The surface this binder covers has two parts: a cluster of loops, where hydrophobic side chains sit among polar and charged ones, and a largely nonpolar stretch near the N terminus. Both belong to a blue (type 1) copper domain-containing protein from Gemmatimonadetes.

The target's sequence is: MRRREFVAALTGVLALAACGDGAGPGTPPAAPPTAPPPPPPGPVPGANVTVNIEDNAFVDPAGRRNGDAEVTIRSGETVGWRHVGANPHTVTSTDVPSGAQAFDSRTMNHNDTFTVTPSVAGTYVYYCATHPSIMVGARIIVT

The starting design, an 80-residue minibinder, is: SFRRIKRALKRFFDRLFRILNEARRRGLDLEFIITARAGGRELTETFRHRKDSDSIEDDARFEEIFEKVLHFFKHFFHHQ

The two are predicted to dock like this:
């Protein structure tokens, strides 16, 4: 078996179809205007650091997303999340340090906020329970 | 290694999700045709979004496609 010919290719084909299914093809599809992303909302009250919840990502203050997203706080500081998207999301812990409390925001909708004030040092990992494959592996580091 | 491929796939599917959500906001139909090839094997998955689709069901189906692609590469790298 030839070990040197690992050819792994991922080919995505994007096809955007503007469908004129209304009263017929009376309106040609316009090129979708590139709307700027909405500005991030202000900080969450009482939070030392804020993570945005977008469709479909956790976005840290440095702009890192999901499994790359990470915030570092000292014990007793507060992490806040603000939902800036349109789709329902959660902030649900998957791994917490020994002796720490797990957390679950339950369903959050646009403009909802959630906060956690962890006291136990270590790495807290969380995900979105409504997007359990893509919105995973975001972290809080408590020193 | 498979860990690097897994990370790259997550970032690729994150980008596709961003495109899907933009199509949703604009009321556009959308189709993704995703082909993975490794070692003479091939997996092709098609995702179709219609402007009247239910977003919860669409997101679940799109995540299923991600899991299929992930397992395709996991199988290839763990059985070589």

All structures here are predicted, and every change in binding is computed from them rather than measured.

At the start, the binder's two helices meet the target's loops around N56, R65 and I134, while its first strand pairs with the target's N-terminal stretch through backbone hydrogen bonds. Each mutant is made from, and compared with, the best design so far, called the working design.

Suppose we build the mutant with L28->K and F32->M: does it bind better than the starting design? Most likely, yes, by prediction. In a binder loop, L28 rests against target A18, whereas lysine finds no lasting partner. In the first strand, F32 lies against target L14, which methionine only grazes. The binder shifts, and these thinner contacts do not explain the gain. Both substitutions enter the working design.

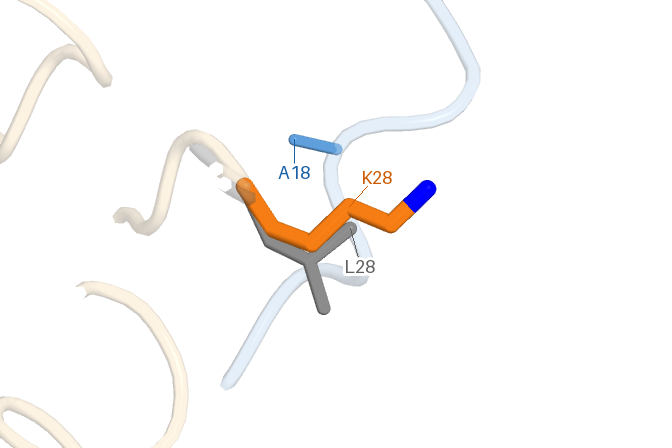
L28->K near target A18, with the old binder laid onto the new pose; in close-ups the old side chain is gray, the new one orange and target residues blue. Only one of the repeated predictions is pictured each time, with dashes for its possible hydrogen bonds; a bond that most other predictions lack is treated as absent in the text.

Is D14->E with L16->E, both in the first helix, an improvement or a regression? A large predicted regression, so neither is kept. Binder D14 forms a salt bridge with target R65, while the longer glutamate hydrogen-bonds to target N66 instead. Position 16, previously free of the target, now pairs with its R4 and leans on its F6 as the binder moves. New hydrogen bonds also form elsewhere, so perhaps the original salt bridge and placement are worth more than all these additions.

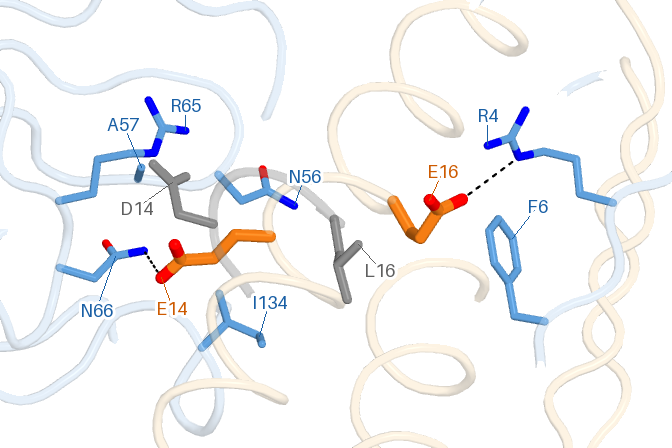
D14->E and L16->E, with target residues including R4, F6, R65 and N66.

What do I5->M, I33->T and R50->K together do to binding? The predicted effect is positive, and all three are carried forward. Binder positions 5, in the first helix, and 50, in a loop, have no settled contact before or after. In the strand, position 33 loses its backbone hydrogen bond to target V13 as the pose changes. Nothing in these contacts accounts for the improvement.

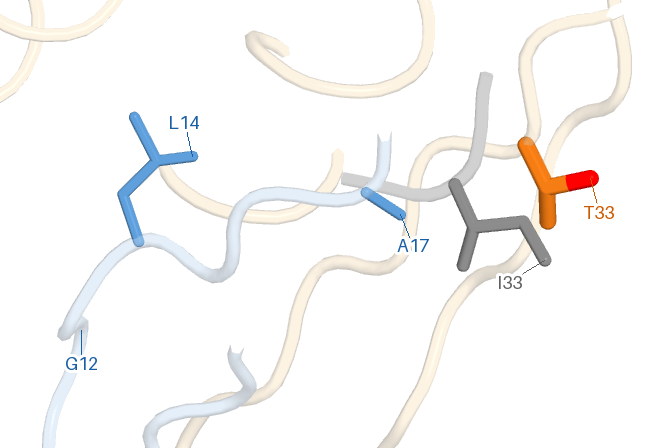
I33->T, with target G12, L14 and A17.

Would a T33->V mutant beat the working design? Probably not; they are predicted to be even, and threonine stays. Valine replaces a hydroxyl with a methyl group, but neither side chain holds on to the target, which may be why the difference matters little.

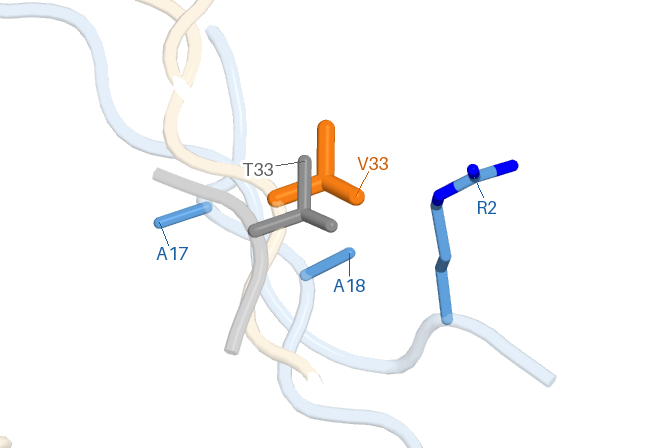
T33->V, with target R2, A17 and A18.

Do I19->Y, N21->L and R37->Y move binding forward or back? Far back, in the prediction, and the mutant is dropped. In the working design's first helix, I19 has no regular partner, but N21 hydrogen-bonds to target N87 and the backbone of target D55. The strand's R37 lies against target A9. The mutant cannot be placed reliably, so its contacts are unknown. Leucine's inability to make side-chain hydrogen bonds is one possible cause.

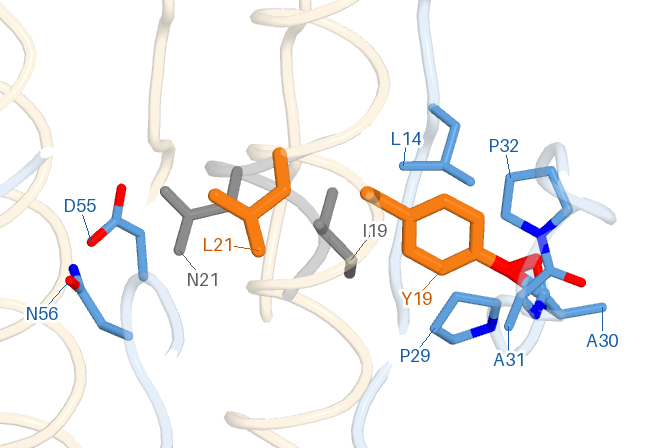
I19->Y and N21->L, with target residues including L14, D55 and N56.

How should we describe the impact of F66->Q? Strongly negative for predicted binding, so phenylalanine remains. From the second helix, its ring presses against target S133 and I134; with glutamine, no dependable arrangement of the complex emerges. This lone substitution ties the loss to position 66, and suggests that a polar amide is a poor cover for the target's isoleucine.

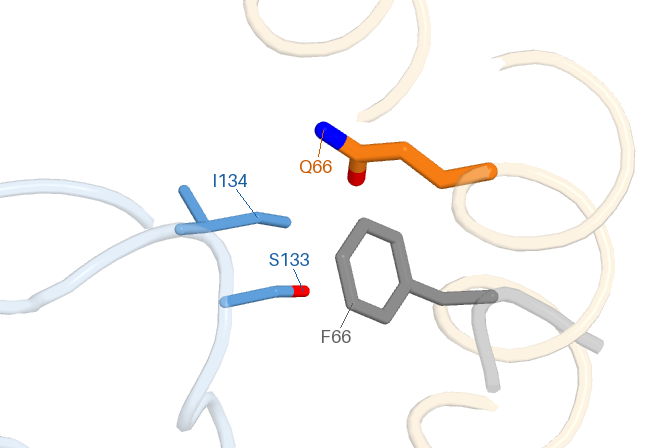
F66->Q beside target S133 and I134.

If we make R37->K in the strand, should we expect tighter binding? Probably not; the two come out level, and arginine is retained. Lysine keeps the positive charge but only brushes target A9, where arginine packs. That packing apparently contributes little.

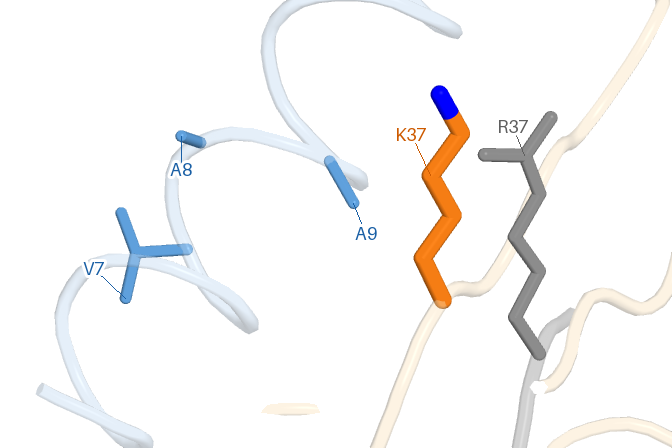
R37->K, with target V7, A8 and A9.

Is K10->L, in the first helix, a gain or a loss? A predicted gain, and it joins the working design. Lysine lies against target V136, while leucine reaches both V136 and I134. The binder resettles, bringing its F62 against target I134 too. A branched hydrocarbon plausibly suits this patch because it helps enclose the isoleucine without bringing a charge along.

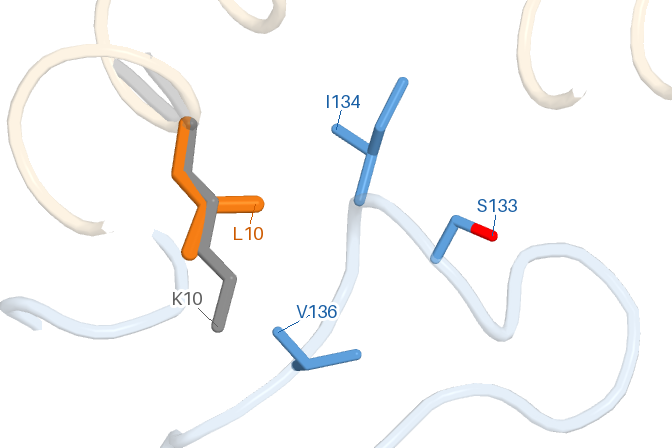
K10->L, with target S133, I134 and V136 and the old binder laid onto the new pose.

What follows from combining I19->T, N21->H and F66->M? A steep fall in predicted binding, so none is kept. Threonine picks up target L14, and methionine still covers target S133 and I134, but histidine loses the asparagine's hydrogen bonds to target D55 and N87. The shifted binder gains hydrogen bonds elsewhere, yet its F13 and F62 leave target I134 and its L10 leaves target V136. Either the polar or the hydrophobic losses could be responsible.

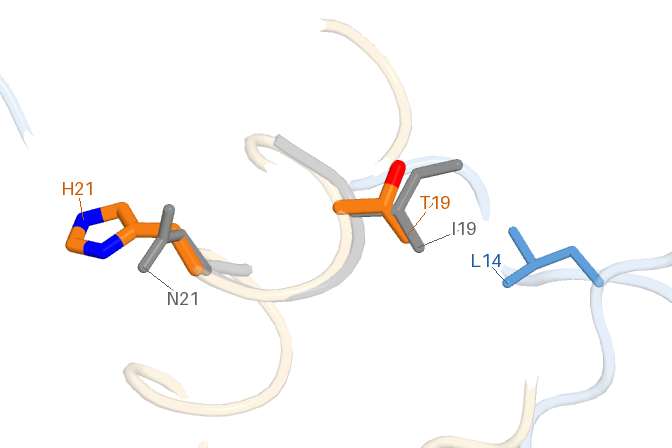
N21->H and I19->T, with target L14 and the old binder laid onto the new pose.

Would a mutant carrying R18->I, D29->L and I34->K outdo the working design? Probably not; it is predicted to fall far short and is set aside. Beforehand, the first helix's R18 lies against target R65 despite their like charges, the binder's loop residue D29 has no stable contact, and its strand residue I34 skims target L10. The mutant has no trustworthy pose, so the contacts cannot tell us which substitution does the harm.

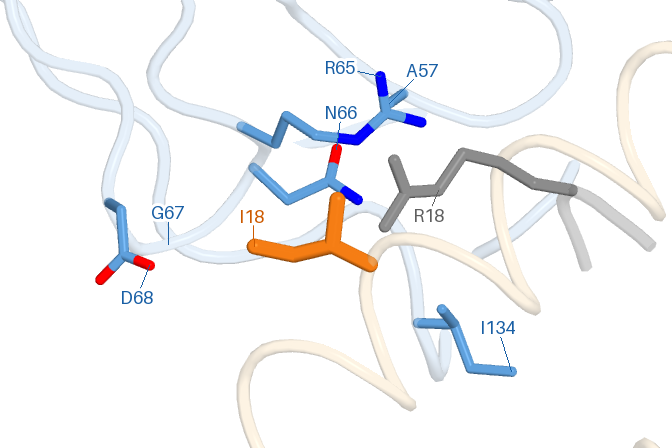
R18->I laid onto the earlier design's pose, with target residues including R65, N66 and D68.

Does F12->L with E67->K improve binding or weaken it? Neither; it is computed to be on par, and the working design stands. In the first helix, leucine meets target L10 just as phenylalanine does. In the second, E67 hydrogen-bonds to target S133, which lysine hardly reaches. Both the ring and that hydrogen bond appear dispensable, at least in this pairing.

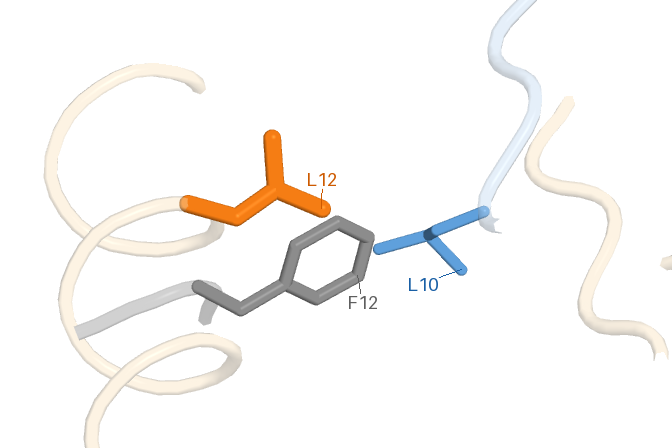
F12->L beside target L10.

How does binding respond to R24->K and D59->S? Very badly, the prediction says, and both are discarded. In the first helix, lysine gives up arginine's faint touch on target N87. In the second, D59 hydrogen-bonds to target N56 and H131, while serine bonds to N56 and N87 and leaves H131. Despite new hydrogen bonds elsewhere, binder N21 loses its bond to target N87 and binder F62 comes off target I134. Aspartate may help hold both helices in register, though it is not changed alone.

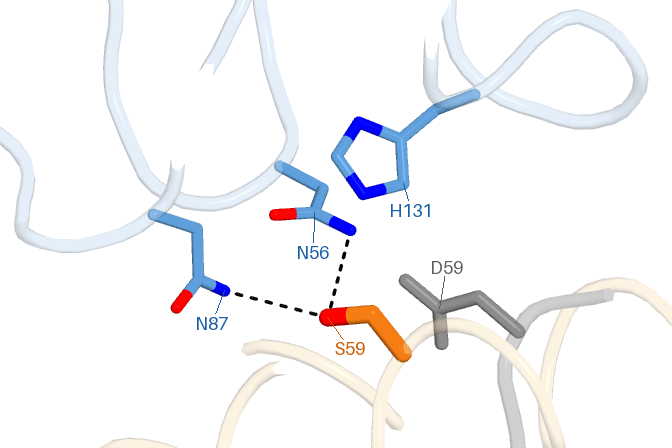
D59->S, with target N56, N87 and H131.

With E63->I and F66->D in the second helix, would the binder hold on better? Probably not; modelled binding is far weaker, and we keep neither. Binder E63 lies along target H131, S133 and I134 and hydrogen-bonds to the backbone of the latter two; isoleucine retains only packing against H131. Aspartate at 66 trades the ring's packing for a hydrogen bond to target S133. Binder L10 and F13 also leave target I134, so uncovering that residue is a likely cost.

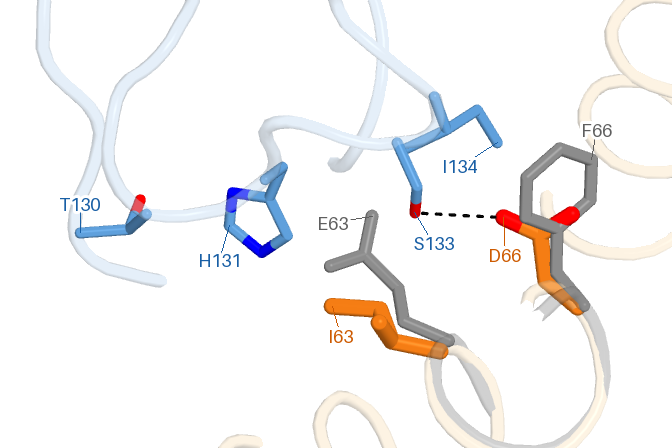
E63->I and F66->D, with target T130, H131, S133 and I134 and the old binder laid onto the new pose.

Are K28->L and T33->I, which restore two starting residues, a step up or down? Neither, by prediction, so the working design is unchanged. Leucine just reaches target A17, where lysine has no partner, and isoleucine adds target V13 to threonine's light contacts with target T11 and G12. Such glancing touches seem to count for little.

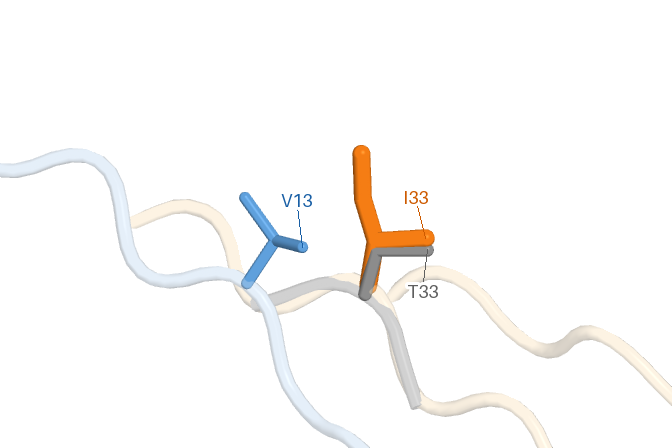
T33->I near target V13, with the old binder laid onto the new pose.

What is the effect of T33->I, I65->V and F66->Y? Negligible for predicted binding, and they are not adopted. Binder position 33 gains a backbone hydrogen bond to target A15, binder D29 meets target C19, and position 65 in the second helix stays out of contact. Tyrosine covers target S133 and I134 as phenylalanine does, which fits the idea that an aromatic ring suits this spot.

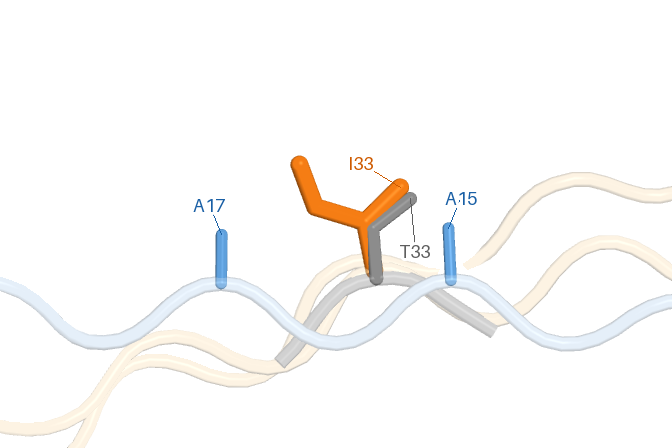
T33->I, with target A15 and A17 and the old binder laid onto the new pose.

Can the mutant with M5->L, R7->K and D59->E surpass the working design? Probably not; its computed binding is much poorer, and it is left behind. In the first helix, M5 by now rests on target F6, whereas leucine only grazes target A8; lysine at 7 removes a close approach to the like-charged target R139. Glutamate at 59 bonds to target H131 and N87, but loses the hydrogen bond to N56 and brings its charge near target D55. Binder N21 also loses its bond to target N87. The longer acid may disturb this polar cluster.

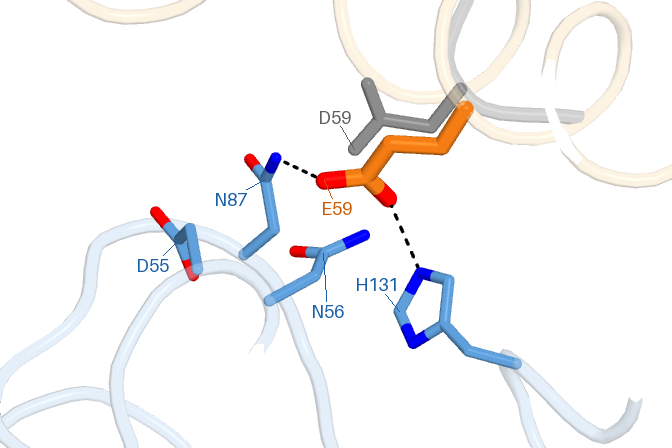
D59->E, with target D55, N56, N87 and H131 and the old binder laid onto the new pose.

Do F17->M, R18->P and F66->L amount to progress or a setback? A large predicted setback, and none is retained. In the first helix, F17 spans target N56, H131 and I134, while methionine reaches only N56. Proline loses arginine's contact with target R65 and, lacking a backbone NH, may distort the helix; binder F13 lets go of target I134, and binder N21 loses its bond to target N87. Leucine at 66 still meets target S133 and I134, so its share of the loss is unclear.

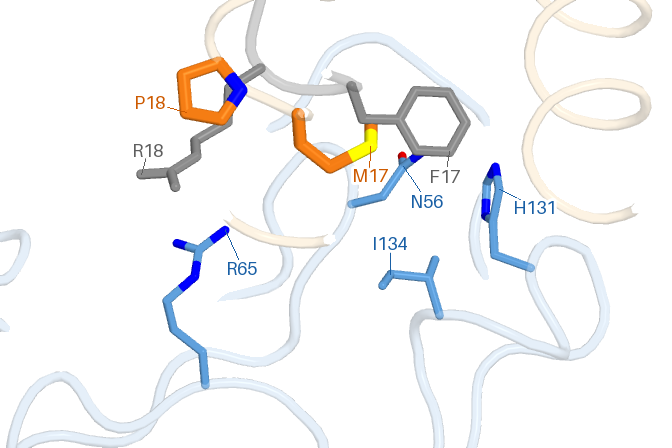
F17->M and R18->P, with target N56, R65, H131 and I134.

The best design overall carries I5->M, K10->L, L28->K, F32->M, I33->T and R50->K. It is predicted to bind far better than the starting design, with a confidently modelled interface.

Its sequence is: SFRRMKRALLRFFDRLFRILNEARRRGKDLEMTITARAGGRELTETFRHKKDSDSIEDDARFEEIFEKVLHFFKHFFHHQ

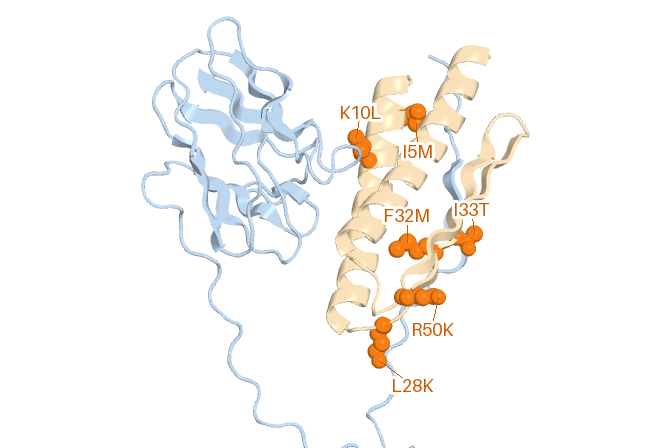
The whole final complex, with the target pale blue, the binder pale orange and side chains that differ from the start as orange spheres.

What, then, does this target want? The predictions favor a hydrophobic enclosure around its I134, built from binder L10, F13, F17, F62 and F66. Single substitutions give the clearest evidence: leucine is preferred to lysine at 10, and phenylalanine strongly to glutamine at 66. Tyrosine at 66 is tolerated in combination.

Around that patch, the predictions favor polar side chains of the proper reach: binder D14 for target R65, N21 for target D55 and N87, D59 for target N56 and H131, and E63 for the target backbone at S133 and I134. These preferences are less certain, since each position changes only alongside others. Binder positions 12, 28, 33, 37 and 67 appear more forgiving. The things to avoid are a polar, nonaromatic residue at 66, proline within the first helix, and new hydrogen bonds that come at the expense of packing around target I134.